User: The target is a winged helix-turn-helix domain-containing protein from Enterobacterales.

Target sequence: MHKHYIINNIVEFHPAASTLRDINNPDRVVVLNSPAGRCLLLLIDRAGSIVTQQEFLDIVWQSRGMLVSSNTYYQNISILRKGLKKIGFETDPIVTIPRIGLTLASDTQITVRESGNDSNLLIVFY

Starting binder: DRKEEVRKILEILEEAKDDIIQIASEIQDQGGANKEAKSELLIILYAIVELEEVAEEYLEKNQ

Computed backbone of the complex, before any changes:
């Protein structure tokens, strides 16, 4: 739930907030549409494997009671790729496997950070 | 039942969070005039995420 992902030591991805943050300039934040953020999470959860278009449709949309077209899928992948470029990925970490799906580039480094700073709970609820 | 009330709160928080995410993503491409508005939306977004975590912890501990 509270997992943050550090991608290539460049970007911190916060799935619950759907944000990409530049580690070296923390004021730089890119907000992804919720479905685009969920697509990135699925790619991270499946790192090392190919995620098919049908799997994206099932897991990102249909599991939430939404039936969408492949056009919606392509639009959200485009949003995701643009967000990654905007936050600082010079080389797109998302690799297209033609007619099959998407995967993260094999050299992608992902570090999981589990963090809630428990002291911040008091600040939030005052 | 208290657990049902907390589940309903989570549904409300998820809907609000998705709306705030959508608005923040739309204005971030408009340049510096909206930088302050985006910053305020991010503060609210992170507060909602924290509330969701409190609610989820309650449901886990009371399963």

Reply: All structures and binding outcomes here are computed, and none has been checked by experiment.

User: Does Y46N with V49L weaken or strengthen the binder's grip?

Reply: It weakens the predicted grip greatly. In the binder's second helix, Tyr46 rests on target Ala17 and hydrogen-bonds to target Arg21, while Val49 sits against target Ala16 and Ala17. The mutant cannot be placed reliably, and neither mutation can be blamed alone.

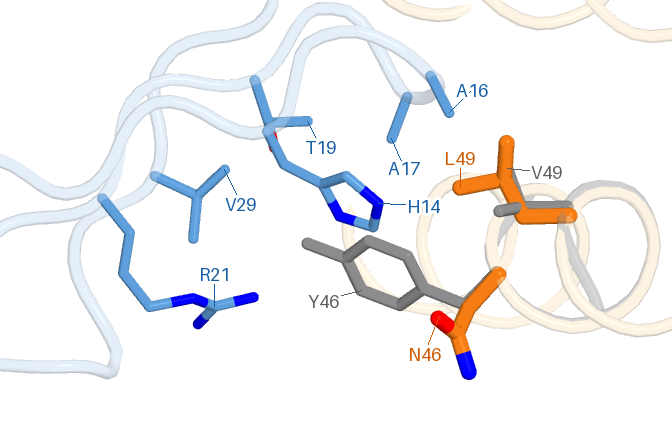
Y46N and V49L laid onto the earlier pose near target Ala16, Ala17 and Arg21, with old side chains gray, new ones orange and target residues blue. Dashes in these pictures mark polar contacts in a single prediction; some don't hold up in repeat predictions, and the text doesn't count them.

User: Is binding lower or higher after Y46M with V49I?

Reply: Much lower, by prediction, again without a trustworthy pose. Both pairs enlarge Val49, so space against the target's alanines may be tight, but both also remove Tyr46.

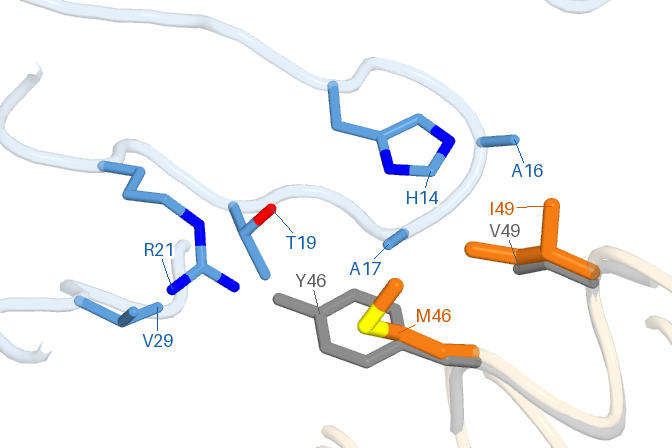
Y46M and V49I laid onto the earlier pose near target Ala16, Ala17 and Arg21.

User: Is E50I a downgrade from the running best?

Reply: Yes, a predicted downgrade. Neither glutamate nor isoleucine at this second-helix position touches the target consistently. Binder Gln28 loses its hold on target Val30 and Val31, but the contacts do not show why.

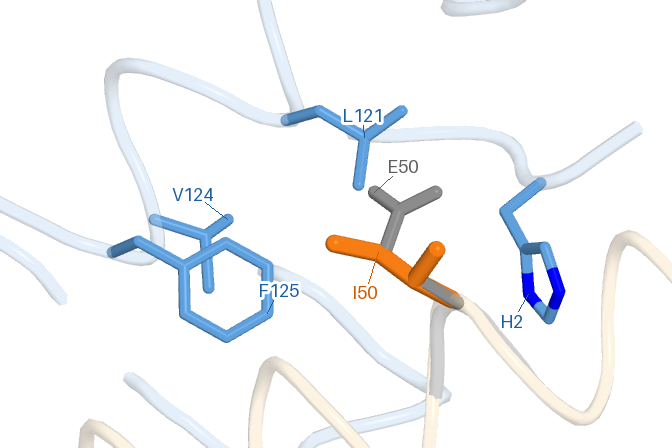
E50I with target His2, Leu121, Val124 and Phe125.

User: Would you keep Q28F or drop it?

Reply: Drop it; predicted binding suffers badly. Gln28, in the first helix, lies against target Val30 and Val31 and hydrogen-bonds to the latter's backbone, which a phenyl ring cannot do. Phe28 instead meets target Val29 and Val31, its backbone bonding to target Lys86.

Binder Tyr46 gains contact with target His14, but binder Asp29 loses its salt bridge to target Lys86, and binder Lys38 its bond to the target's Val29 backbone. The ring seems to disturb the surrounding polar contacts.

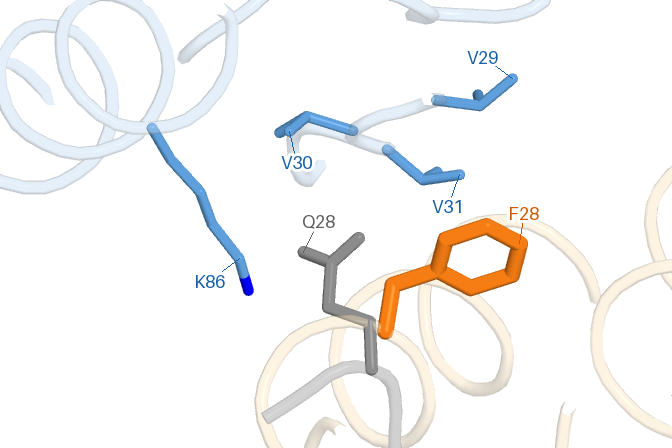
Q28F with target Val29, Val30, Val31 and Lys86.

User: Is L45I likely to harm binding?

Reply: No, it is predicted to help, and this mutant becomes the running best. Both side chains reach from the second helix to target Ala17. Binder Ser25 now meets target Asn33 and binder Leu42 meets target Val31, although Gln28 lets go of target Val30 and Val31. Isoleucine branches nearer the backbone, which may seat the helices a little differently.

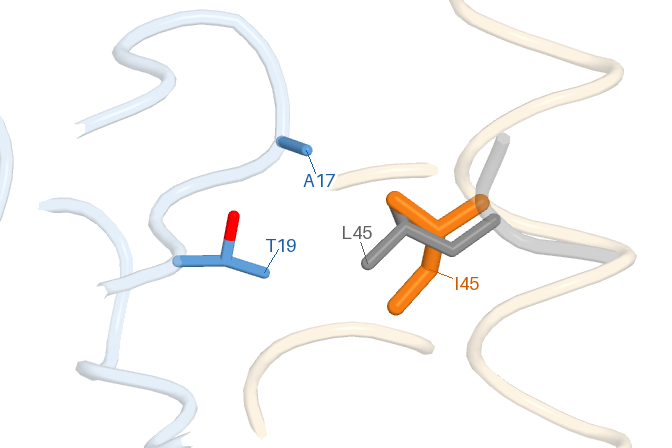
L45I with target Ala17 and Thr19.

User: Does I43N with Y46S weaken or strengthen the grip?

Reply: Neither; the predicted grip is essentially unchanged. Position 43, in the second helix, has no lasting target contact either way. Ser46 gives up the tyrosine's contacts with target Ala17 and Arg21, while binder Gln28 returns to target Val31. Tyr46 looks dispensable, which turns suspicion for the earlier pairs toward position 49.

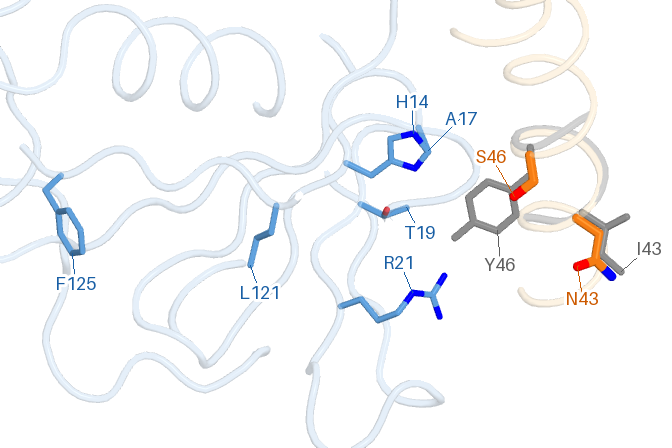
I43N and Y46S with target His14, Ala17, Thr19 and Arg21.

User: Is binding lower or higher after K17Y?

Reply: Far lower in the prediction. Binder Lys17, in the first helix, hydrogen-bonds to the backbone of target Ala16. With tyrosine no dependable pose emerges; a rigid ring probably cannot reach that backbone as a flexible, amine-tipped chain does.

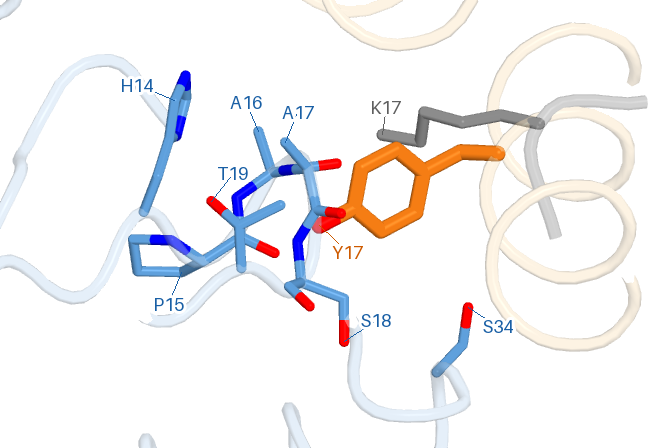
K17Y laid onto the earlier pose near target Pro15, Ala16 and Ala17.

User: Should Y46L with E56T be considered a downgrade?

Reply: Yes, a large predicted downgrade, with no reliable pose. Leucine removes the group that bonds to target Arg21, and threonine replaces Glu56, which grazes target Met1 and His2 from late in the second helix. Since Ser46 is tolerated, position 56 is a suspect, though this pair cannot settle it.

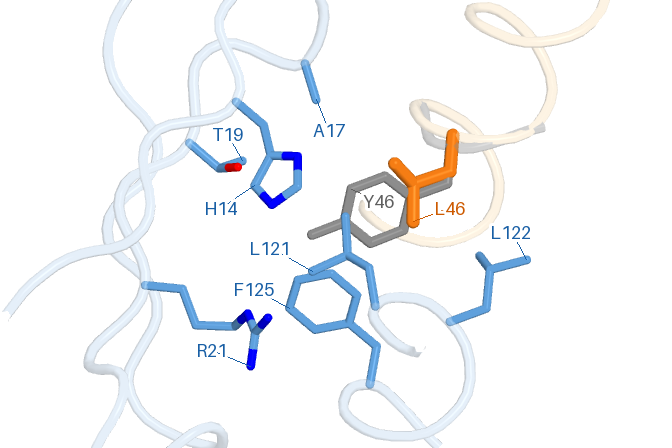
Y46L with target His14, Ala17, Thr19 and Arg21.

User: Would you keep K3I or drop it?

Reply: Either way; predicted binding doesn't shift, so Lys3 stays. At the start of the first helix, neither lysine nor isoleucine engages the target.

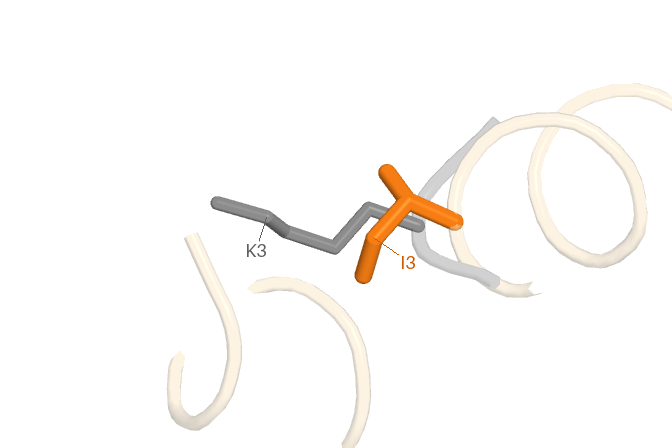
K3I, with no target residue close enough to draw.

User: Is I21L with V49P likely to be harmful?

Reply: Yes, likely very harmful, and the modelled pose is uncertain. Ile21, in the first helix, nestles against target Ala17, Ser18 and Asn33, and leucine changes its shape. Proline, replacing the valine on target Ala16 and Ala17, lacks the backbone hydrogen a helix needs. It is the likelier culprit, but is not isolated.

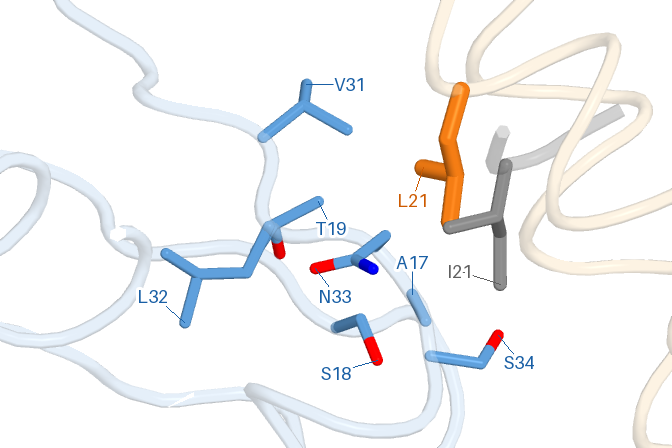
I21L with target Ala17, Ser18 and Asn33.

User: Does E53I weaken or strengthen the grip?

Reply: Neither, according to the prediction, and Glu53 stays. Both residues lean from the second helix onto target His2, so that contact apparently needs no charge.

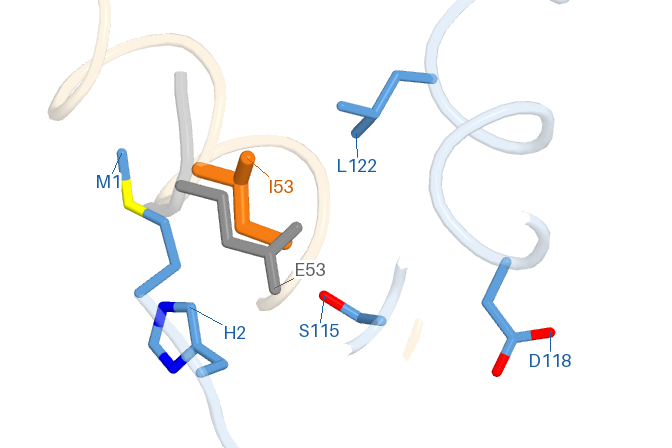
E53I with target Met1 and His2.

User: Is binding lower or higher after V49F with E50D?

Reply: Much lower, as computed, with no convincing pose. Aspartate shortens a side chain that has no regular target contact, while phenylalanine puts a large ring where valine meets target Ala16 and Ala17. Crowding is plausible, though Asp50 may contribute.

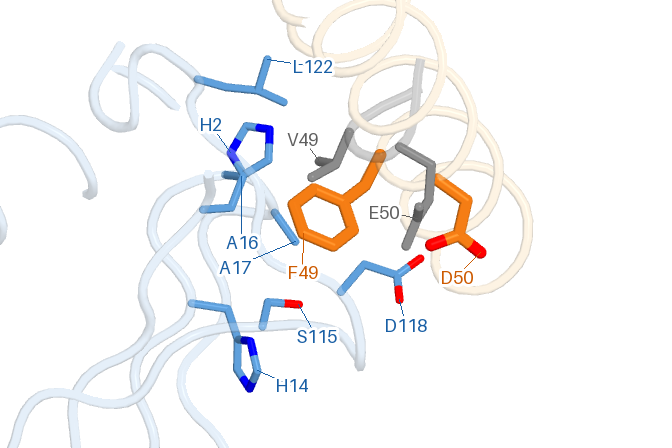
V49F and E50D with target His2, His14, Ala16 and Ala17.

User: Is Y46D a downgrade from the running best?

Reply: No, essentially a lateral move in the prediction, so Tyr46 stays. Aspartate only brushes target Ala17 and loses the bond to target Arg21, while binder Gln28 regains target Val30 and Val31. This single mutation shows more directly that the ring is optional.

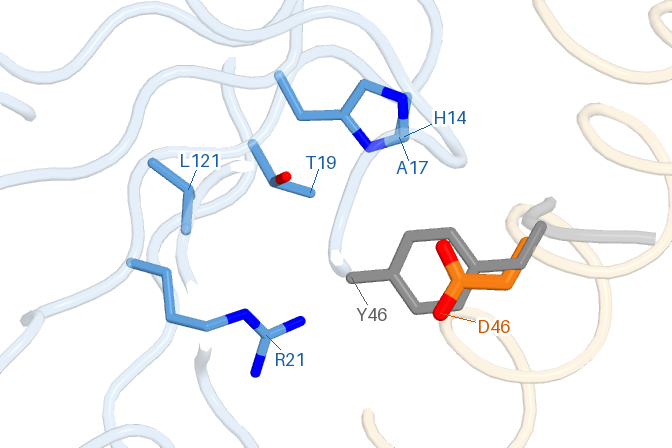
Y46D with target His14, Ala17 and Arg21.

User: Would you keep K17M or drop it?

Reply: Drop it; predicted binding falls sharply, even though binder Gln28 recovers target Val30 and Val31. Methionine is long and flexible like lysine but has no amine, and it merely skims target Ala16. Together with K17Y, this suggests that lysine's bond to that backbone matters.

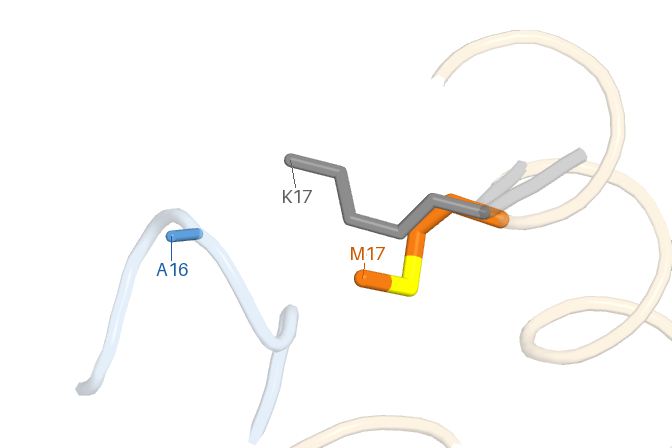
K17M with target Ala16.

User: Is E50K likely to be harmful?

Reply: No, likely neutral, and Glu50 stays. Lysine forms no stable target contact either. Reversing the charge is tolerated where isoleucine is not, perhaps because this position suits long polar side chains.

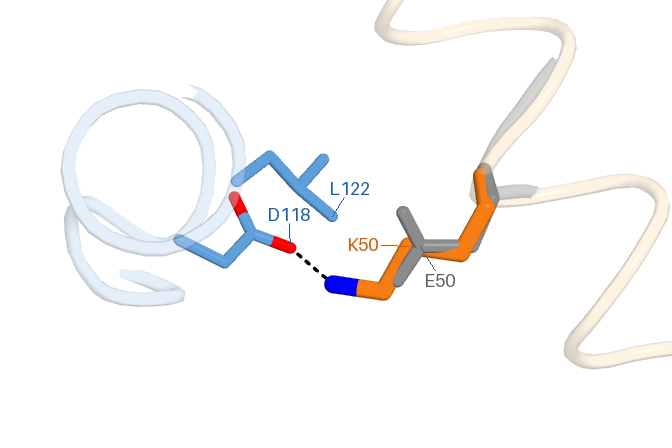
E50K with target Asp118 and Leu122.

User: Does E56I weaken or strengthen the grip?

Reply: It weakens the predicted grip severely, leaving no credible pose. Glu56's light touch on target Met1 and His2 hardly explains so large an effect. Isoleucine and the earlier threonine both lose the charge and branch near the backbone, and either feature might be responsible.

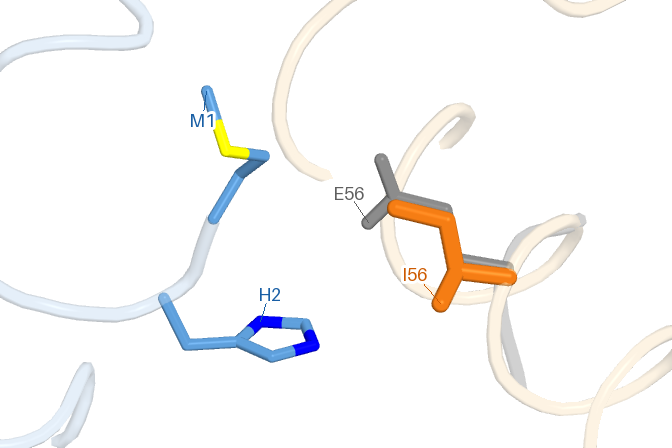
E56I laid onto the earlier pose near target Met1 and His2.

User: Is binding lower or higher after I45H?

Reply: Far lower, by prediction, and the mutant cannot be positioned with confidence. Histidine brings a polar ring to where isoleucine presses on target Ala17. That small methyl side chain probably suits an aliphatic partner such as leucine or isoleucine better.

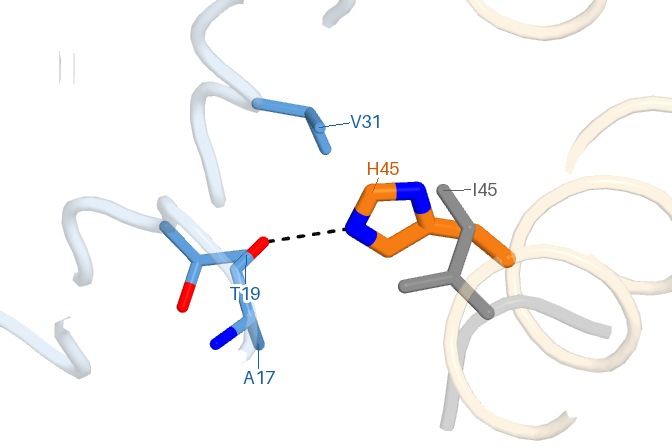
I45H with target Ala17, Thr19 and Val31.

User: Should K8R with S25A be considered a downgrade?

Reply: No, a predicted upgrade, and it becomes the running best. Both lie in the first helix, where position 8 stays clear of the target. Ser25 touches target Val31 and Asn33, whereas Ala25 keeps only Val31. Binder Gln28 regains its packing and backbone bond at target Val31, and binder Ile21 leaves target Ala17. Alanine favors helices and suits a valine neighbor, but the gain cannot be credited to it alone.

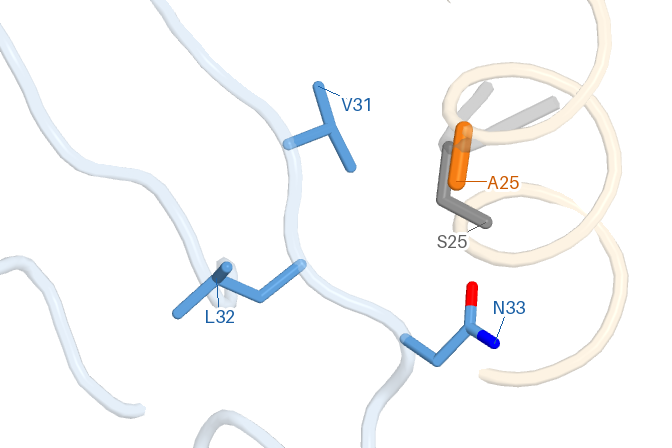
S25A with target Val31, Leu32 and Asn33.

User: Would you keep A25R with E60R or drop it?

Reply: Drop it; predicted binding suffers. Arg25 spreads over target Val31, Leu32 and Asn33 and bonds to the Val31 backbone. Near the second helix's end, Arg60 grazes target Met1, where glutamate had no regular contact. Yet binder Ile21 loses target Ser18. Bulk at position 25 may displace it, though either mutation could cause the decline.

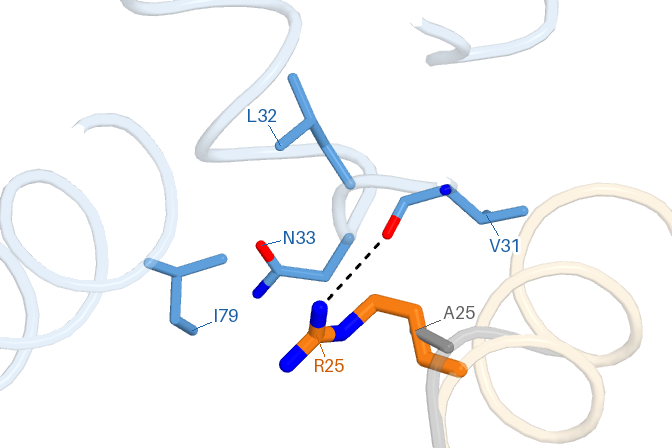
A25R with target Val31, Leu32 and Asn33.

User: Which design is best overall?

Reply: The one carrying L45I, K8R and S25A. It is predicted to bind better than the start, with a confidently modelled interface.

Final binder: DRKEEVRRILEILEEAKDDIIQIAAEIQDQGGANKEAKSELLIIIYAIVELEEVAEEYLEKNQ

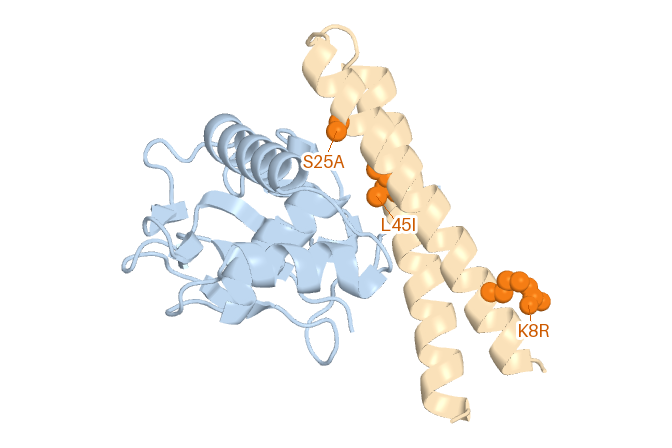
The final complex, target pale blue and binder pale orange, with side chains that differ from the start as orange spheres.

User: What does this target want from a binder?

Reply: The predictions favor compact aliphatic side chains on the target's Ala16 and Ala17 patch, supplied by binder Ile45 and Val49, with Ile21 nearby on target Ser18 and Asn33. Along the target's strand, binder Ala24 and Ala25 lie against Val31, and binder Leu42 against Val29.

They also favor polar groups that reach the target's backbone: binder Lys17 to Ala16, Gln28 to Val31 and Lys38 to Val29. Binder Glu14 pairs with target Arg64, Asp18 bonds to target Ser34, and Glu56 bonds to target His2 in the final model. Of these, Lys17, Gln28 and Glu56 have support from single mutations. Binder positions 3, 46 and 53 look more forgiving.

The predictions argue against replacing Lys17, against rings at 28 or 45, and against isoleucine at 50 or 56. Changing Val49 or putting arginine at 25 also looks risky, though that evidence comes only from paired mutations.